# Antibody Fv substitutions against a DUF1797 family protein

The target is a DUF1797 family protein from Bacillaceae.

Target sequence: MSKVYLEKMLKDLSFYSEVEITHTFSKNKRPLVTVDCYKNTYKLTFIANKNTEIYDNIEDAATAIHNVLNGTLEESTN

Starting Fv, numbered sequentially along each chain: VH: EVQLVQSGAEVKKPGESLRISCKGSGYTFTESFISWVRQMPGKGLEWMGRIFPGLDAANYSPSFQGHVTLSADKSISTAYLQWSSLKASDTAIYYCARNHLELGSAMDSWGQGTLVTVSS VL: DIQMTQSPSSLSASVGDRVTITCRASQSIKNRLNWYQQKPGKAPKLLIYAASNLHSGVPSRFSGRLSGTDFTLTISSLQPEDFATYYCQQSYRSTWTFGQGTKVEIK

Predicted complex (target, then binder):
């Protein structure tokens, strides 16, 4: 999943900034990161270790998601 | 008008716990970050971490990770900075500041500061 | 961890002088840099956000510039009320840092 596509998805989610929205990103049917969006703020929960990070902009949030999805390299396998 | 009002000065001993508070008004508390900033006597500003009450989530500076806890009570628009075990090196002024998302998360409103004195 | 190297650590200048304070980031932070003023015994005050945008109510003699990882705060004509310590602060990604500060003294 490209970073540009992730940015577009997060932009679409942030359009509904008046409500909390949750989305889970998966690779090979394995969930990797959950994103909670509220008021143009993005909370990432990394499923493997349950760590959280919070970002105040789309670009940084998308970069973090992209790195997790590609950081499971050899990415075409699971 | 945005206001951040902090709890009063504290005098503590090493090993004691402490929680100081920052009450926000004049804005929607759940829609902005609150940062905590330390200033040791005669020293510069140090960013400790931030909390976003709307998602109940915090980030910490690596220097403070595991030493302090950030929390918030949305029902009373109050953020907290907490130590489970104070050290003498925790003697400082502690500021809370509202981060304004539309200003690149700059700290555009600051509390008056809370002096914490930890003496052995 | 992003280090902000602020220089000089202190300076003395006369009223009317042009003053320039520099911060250098250890890596790209885009325009995610803010400038604050702190007077003795007071909380810091926001001057400039996003490298170059003047905060509401801040005099126009203050300005900010960005070139790569070098950021400057300029006071075009120093006034007596500008005696203070100035801090840069990067707001890039999730872990933020302040510069060490620059103390400006009026001769």
């Amino acid at each position: 999943m490209s970073k540009v596509y992730l940015e577009k998805m997060l932009k679409d989610l942030s359009f509904y900034s008046e409500v909390e929205i949750t989305h889970t990103f998966s690779k090979n049917k394995r969930p990797l990161v959950t994103v909670d969006c509220y008021k143009n703020t993005y909370k990432l929960t990394f499923i493997a270790n349950k760590n959280t990070e919070i970002y105040d902009n789309i670009e940084d949030a998308a970069t973090a998601i992209h790195n997790v999805l590609n950081g499971t390299l050899e990415e075409s396998t699971n | 008008e945005v206001q951040l009002v902090q709890s009063g000065a504290e005098v503590k001993k090493p090993g004691e716990s402490l929680r100081i508070s920052c009450k926000g008004s004049g804005y929607t508390f759940t829609e902005s970050f609150i940062s905590w900033v330390r200033q040791m006597p005669g020293k510069g500003l140090e960013w400790m971490g931030r909390i976003f009450p709307g998602l109940d989530a915090a980030n910490y500076s690596p220097s403070f990770q595991g030493h302090v806890t950030l929390s918030a009570d949305k029902s009373i628009s109050t953020a907290y900075l907490q130590w489970s075990s104070l050290k003498a090196s925790d003697t400082a002024i502690y500021y809370c500041a509202r981060n304004h998302l539309e200003l690149g998360s700059a700290m555009d409103s600051w509390g008056q500061g809370t002096l914490v004195t930890v003496s052995s | 961890d992003i280090q902000m190297t602020q220089s000089p650590s202190s300076l003395s200048a006369s009223v009317g002088d042009r003053v320039t304070i520099t911060c250098r980031a250890s890596q790209s932070i885009k325009n995610r840099l803010n400038w604050y003023q702190q007077k003795p015994g007071k909380a810091p005050k926001l001057l400039i956000y996003a490298a170059s945008n003047l905060h509401s109510g801040v005099p126009s003699r203050f300005s900010g510039r960005l070139s790569g990882t070098d950021f400057t705060l300029t006071i075009s004509s120093l006034q007596p009320e500008d005696f203070a310590t100035y801090y840069c602060q990067q707001s890039y990604r999730s872990t933020w840092t302040f510069g060490q500060g620059t103390k400006v003294e009026i001769k």

Every binding verdict here comes from a computed assessment of a predicted structure, and nothing is measured.

## CDR-H3 and CDR-L3

H:L101F is predicted to be unfavorable for binding (H: and L: mark the heavy and light chains; target residues have no prefix). H:Leu101 in CDR-H3 rests against Asp56, whereas phenylalanine leans on Asn40. Neither can hydrogen-bond to these polar side chains, and the starting Fv remains the template.

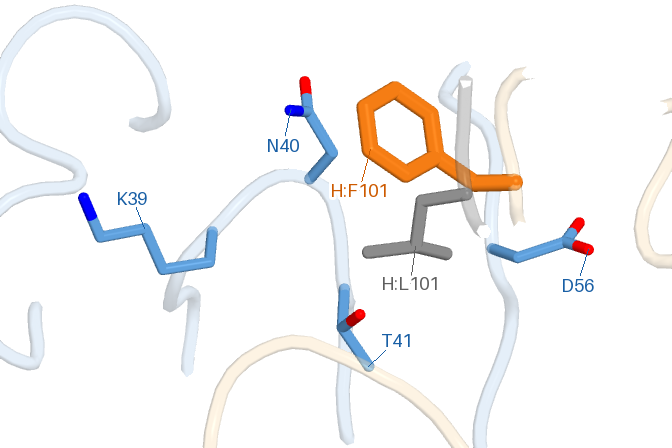
H:L101F near Asn40 and Asp56, with the old side chain gray, the new one orange and target residues blue. The close-ups each come from a single predicted structure, whose polar contacts are dashed; the description keeps to bonds found in a majority of the models.

H:L101R + L:S94R is modelled as a large affinity-enhancing change. H:Arg101 hydrogen-bonds to Thr41 and the backbones of Lys39 and Asp56. In CDR-L3, where serine only grazes the target, L:Arg94 lies against Tyr55 and forms a salt bridge with Glu53. Long hydrogen-bond donors plausibly suit this polar, partly acidic surface, though the credit cannot be divided. The pair becomes the template.

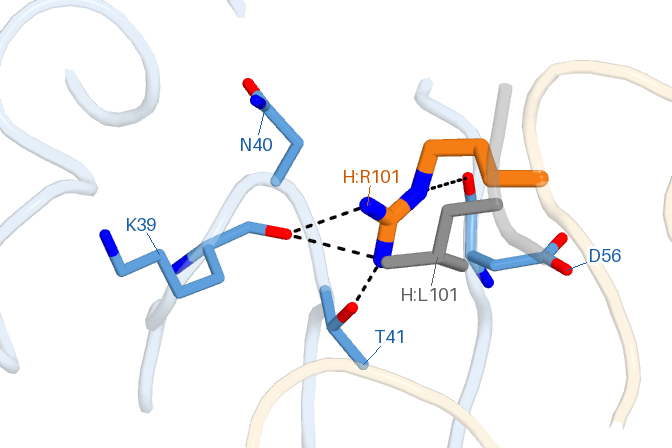
H:L101R with Lys39, Asn40, Thr41 and Asp56.

## CDR-H2 and the surrounding loops

H:F52Y + L:T95I renders the binder less potent in the prediction. H:Tyr52 keeps phenylalanine's packing on Tyr38, Thr41 and Ile54 and adds a hydrogen bond to the Tyr38 backbone. Position L:95 goes from no steady contact to brushing Thr77 and Asn78. These local contacts do not explain the loss, and the template stays.

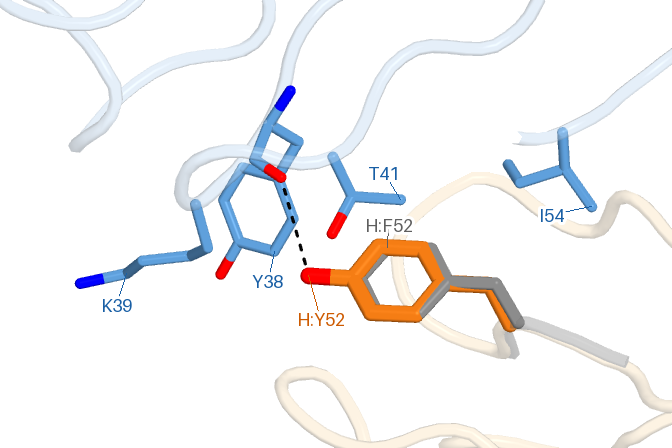
H:F52Y with Tyr38, Thr41 and Ile54.

With H:L55I + L:R94H, the binder is expected to hold the target less firmly. H:Leu55 spreads over Glu20, Asp36, Tyr38, Thr41, Lys43 and Ile54, while isoleucine, branched closer to the backbone, reaches only Tyr38 and Lys43. L:His94 trades the Glu53 salt bridge for a hydrogen bond to Tyr55. Either loss could matter, and neither substitution is kept.

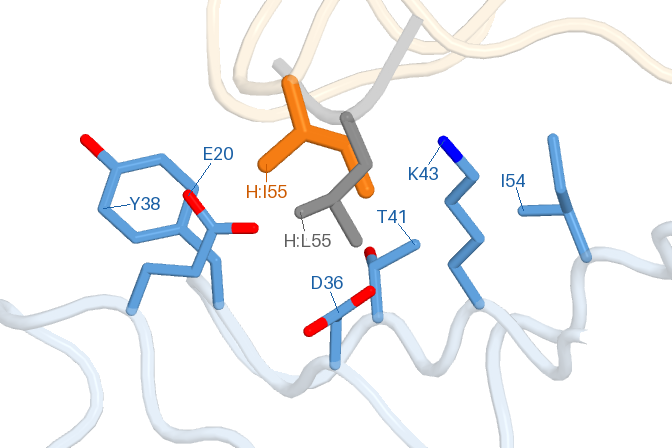
H:L55I among Glu20, Asp36, Tyr38, Thr41, Lys43 and Ile54.

Following H:N59F + L:R93N, the Fv is predicted to bind about as strongly as before. H:Phe59 gives up asparagine's hydrogen bond to the Ile54 backbone but extends its packing to Glu53. L:Asn93 keeps a backbone hydrogen bond to Asp60, shedding both arginine's salt bridges to Asp60 and Glu75 and its like-charge approach to Lys3. Gains and losses may cancel, and the template is unchanged.

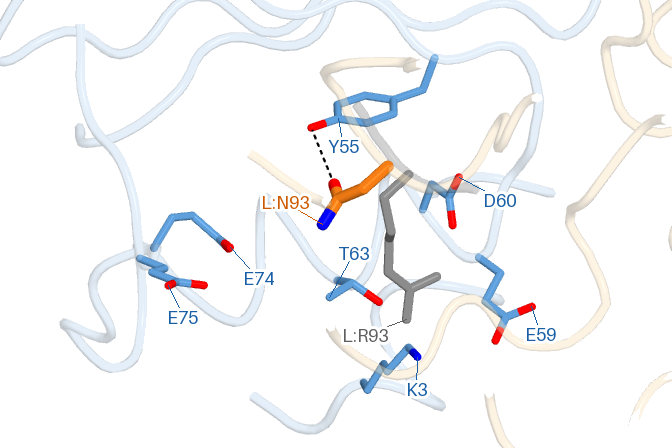
L:R93N with Lys3, Asp60, Thr63 and Glu75.

H:A57P + H:S105Y greatly weakens predicted binding. In the template, H:Ala57 sits against Lys43 and Ile54, and H:Ser105 hydrogen-bonds to Asp56. The variant cannot be placed reliably on the target, so its contacts are unknown. Proline might distort CDR-H2, or tyrosine might crowd Asp56; both are dropped.

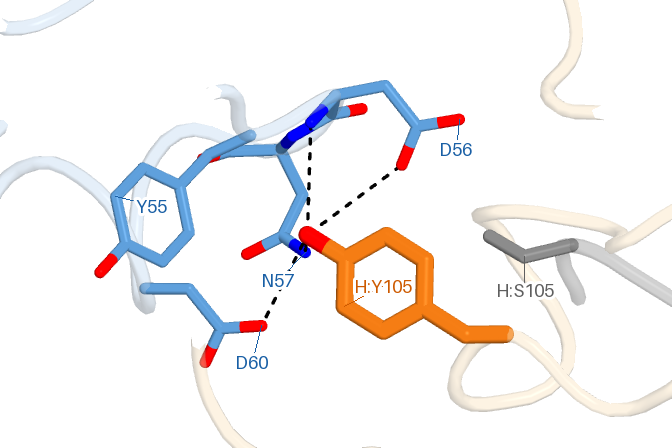
H:S105Y near Tyr55, Asp56, Asn57 and Asp60.

H:E31R + L:Y92L is roughly neutral for computed binding. Reversing the charge in CDR-H1 replaces a salt bridge to Lys39 with one to Glu18, but leaves H:Arg31 beside the positive Lys39. Where tyrosine just skims Asp60, L:Leu92 hydrogen-bonds through its backbone to Asn78. This looks like an even trade and is not carried forward.

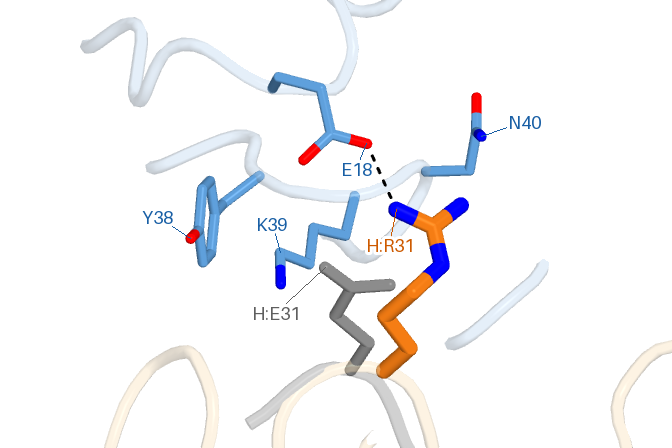
H:E31R with Glu18 and Lys39.

H:F52Y alone is predicted to be an affinity-reducing change. The ring keeps its packing, and the tyrosine adds hydrogen bonds to Thr41 and the Tyr38 backbone. The contacts give no reason for the decline, a reminder that extra hydrogen bonds need not be a net gain. The template keeps phenylalanine.

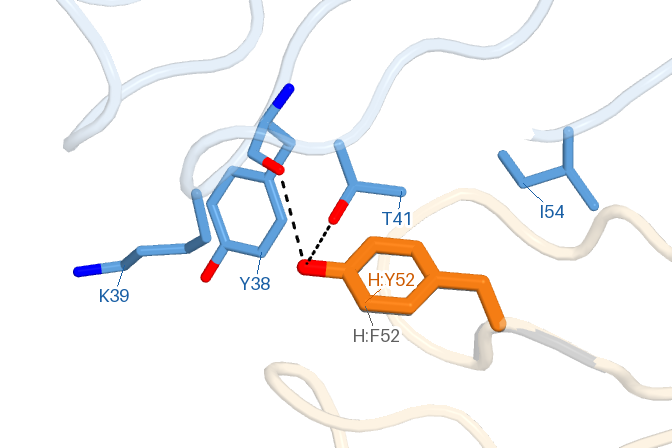
H:F52Y alone, beside Tyr38, Thr41 and Ile54.

H:F52Y + H:N59M makes the binder more potent in the model. H:Tyr52 again bonds to the Tyr38 backbone, but now leaves Ile54. H:Met59 packs along Glu53 and Ile54, and H:Arg50 bonds to the Ile54 backbone in place of H:Asn59. Since tyrosine alone does worse, methionine appears to make the difference in this background, perhaps by covering that strand better. Both substitutions enter the template.

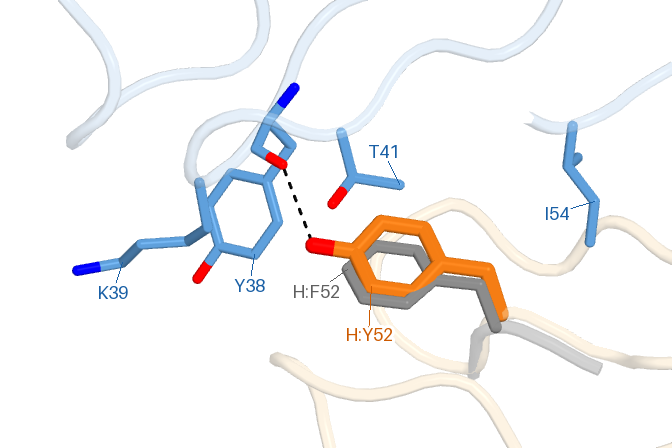
H:F52Y, from the design with H:N59M, beside Tyr38, Thr41 and Ile54.

## Around the Lys39 loop and along the rim

With H:F33H + H:R101K, the modelled binder holds the target less firmly. H:Phe33 in CDR-H1 covers Thr41, Ile54, Tyr55 and Asp56, whereas histidine contacts only Asp56, albeit with a hydrogen bond. H:Lys101 bonds to Thr41 and the Lys39 backbone but loses arginine's packing on Asn40. Reduced coverage is a likely cause, and the pair is set aside.

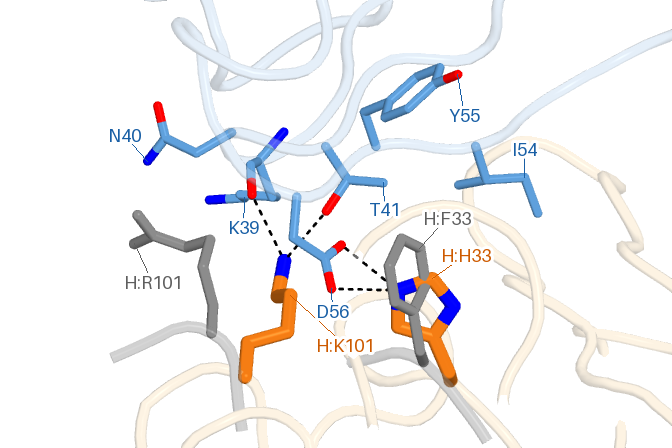
H:F33H and H:R101K with Lys39, Asn40, Thr41, Ile54, Tyr55 and Asp56.

Following H:L55M + L:Y92N, predicted binding is about as strong as before. Methionine retains leucine's contacts with Glu20, Asp36, Tyr38 and Lys43, missing only Cys37. L:Asn92 keeps the bond to Asn78, which uses the binder's backbone and so probably asks little of the side chain. The template stands.

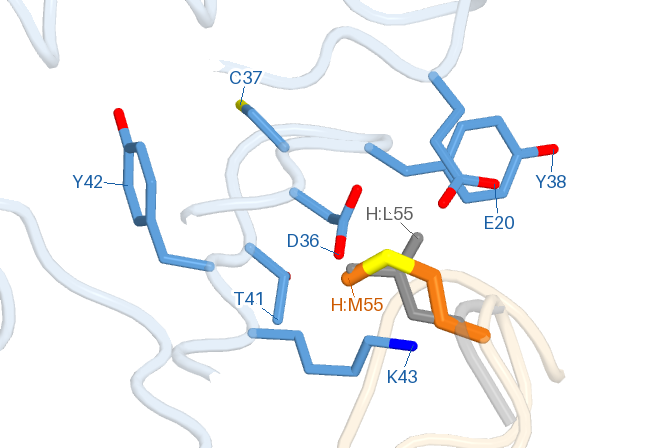
H:L55M with Glu20, Asp36, Cys37, Tyr38 and Lys43.

H:G54M + L:R93H weakens computed binding. H:Met54 packs against Tyr38, which glycine hardly reaches, but neighboring H:Leu55 loses Asp36. L:His93 keeps the backbone bond to Asp60 and the Thr63 contact, exchanging packing on Asp60 and Asn78 for Ala64. A side chain at H:54 may unsettle CDR-H2, though this pair cannot isolate that. Neither is retained.

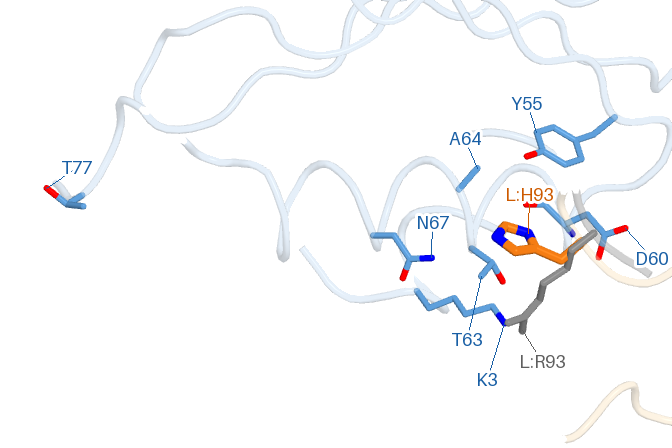
L:R93H with Asp60, Thr63 and Ala64.

H:E31D is favorable for predicted binding. Aspartate preserves the Lys39 salt bridge without glutamate's packing on that residue. H:Thr30 gains a hydrogen bond to Lys39, and H:Arg101 gains one to the Asn40 backbone. The shorter acid may let this target loop settle better against the heavy chain. It joins the template.

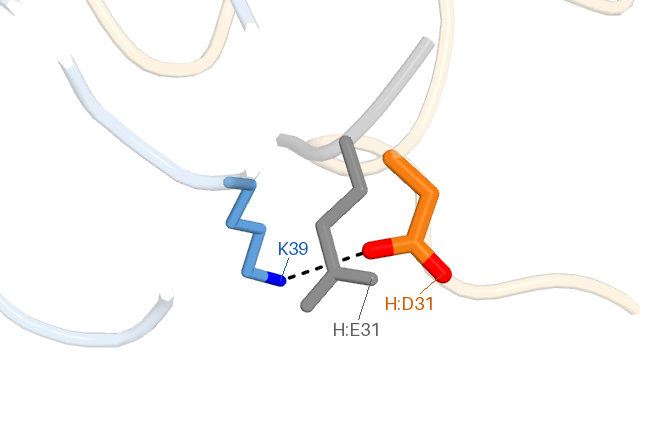
H:E31D with Lys39.

## The Tyr38 and Glu53–Ile54 strands

H:Y52F + L:R94S, restoring two starting residues, is modelled as a large affinity-reducing change. H:Phe52 still packs on Tyr38 and Thr41 but lacks the bond to the Tyr38 backbone. L:Ser94 touches Tyr55 and loses both the Glu53 salt bridge and the Asn78 contacts. Since phenylalanine beats tyrosine in an earlier background, the lost arginine is the likelier cause, though untested alone. The template is kept.

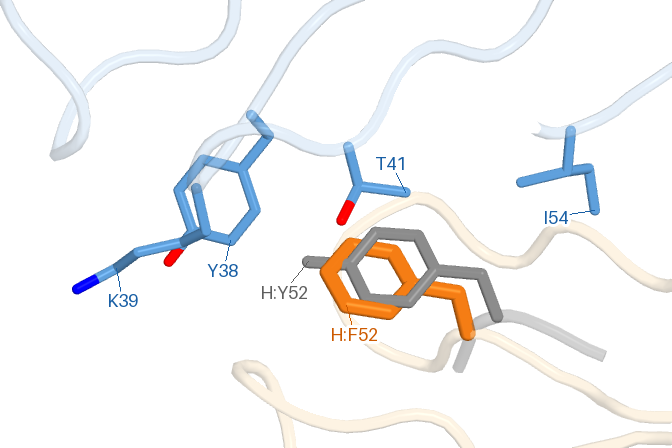
H:Y52F with Tyr38 and Thr41.

H:M59N + H:R101L, another double reversion, leaves the binder far less potent in the prediction. H:Asn59 touches Ile54 but no longer Glu53. H:Leu101 only rests on Asp56, giving up hydrogen bonds to Thr41 and the backbones of Lys39, Asn40 and Asp56. That lost network probably matters, but both substitutions may contribute, and both are discarded.

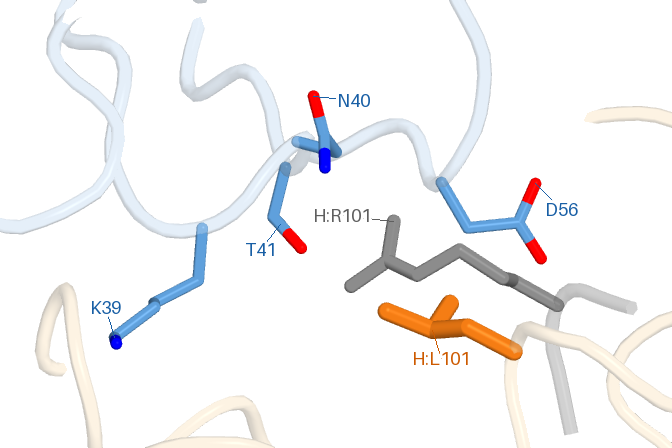
H:R101L with Lys39, Asn40, Thr41 and Asp56.

With H:R50H + H:G54K, the binder is expected to hold the target much less firmly. H:Arg50 packs on Ile54 and bonds to its backbone, while the shorter histidine scarcely reaches it. H:Lys54 adds packing on Tyr38, but H:Tyr52 loses its backbone partner there and H:Leu55 again loses Asp36. Lost reach and a disturbed CDR-H2 are both plausible, and the template is unchanged.

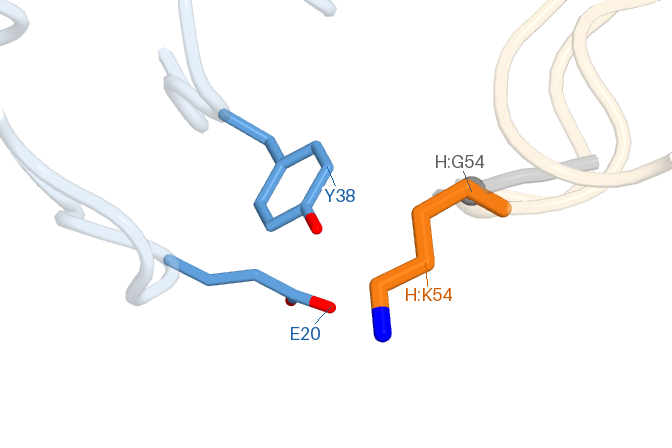
H:G54K with Glu20 and Tyr38.

Following H:M59Y, the modelled Fv binds about as strongly as before. Tyrosine covers Glu53 and Ile54 just as methionine does, suggesting that either large side chain can serve here. Methionine stays.

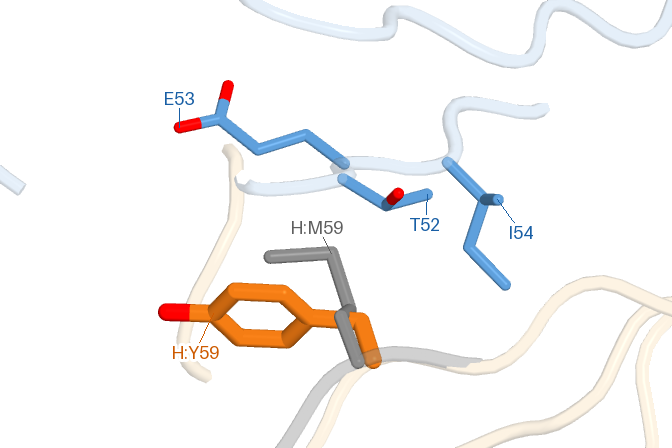
H:M59Y with Thr52, Glu53 and Ile54.

## The whole interface

The best design carries H:E31D + H:F52Y + H:N59M + H:L101R + L:S94R. It is predicted to bind far better than the starting Fv, with a confidently modelled interface.

Final sequence: VH: EVQLVQSGAEVKKPGESLRISCKGSGYTFTDSFISWVRQMPGKGLEWMGRIYPGLDAAMYSPSFQGHVTLSADKSISTAYLQWSSLKASDTAIYYCARNHRELGSAMDSWGQGTLVTVSS VL: DIQMTQSPSSLSASVGDRVTITCRASQSIKNRLNWYQQKPGKAPKLLIYAASNLHSGVPSRFSGRLSGTDFTLTISSLQPEDFATYYCQQSYRRTWTFGQGTKVEIK

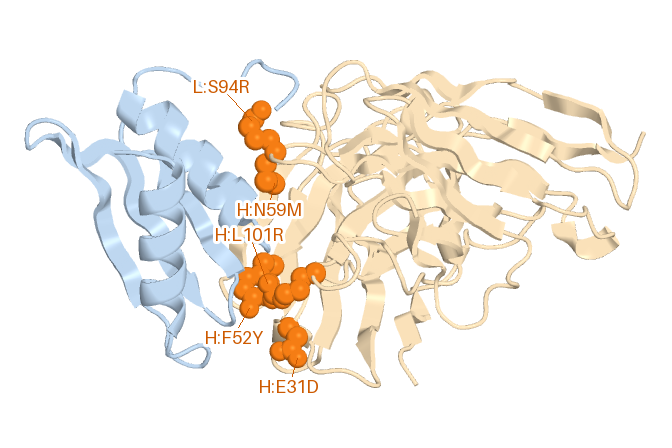
The final complex, with the target pale blue, the binder pale orange and side chains that differ from the start as orange spheres.

The predictions favor arginine at H:101, to bond with the Lys39–Thr41 segment and Asp56, and at L:94, to pair with Glu53. Facing Lys39, they favor the short acid H:Asp31. Across Glu53 and Ile54 they favor methionine or tyrosine at H:59, with H:Phe33 and H:Arg50 retained alongside. H:55 appears to suit leucine or methionine spread over Glu20, Asp36, Tyr38 and Lys43. H:Tyr52 depends on context and is no gain by itself, while L:92 seems tolerant.

The predictions argue against hydrophobic residues at H:101, long side chains at H:54, isoleucine at H:55, histidine at H:33, H:50, L:93 or L:94, and the combination of H:Pro57 with H:Tyr105. Most of these warnings come from paired substitutions, so blame for any single residue remains an inference.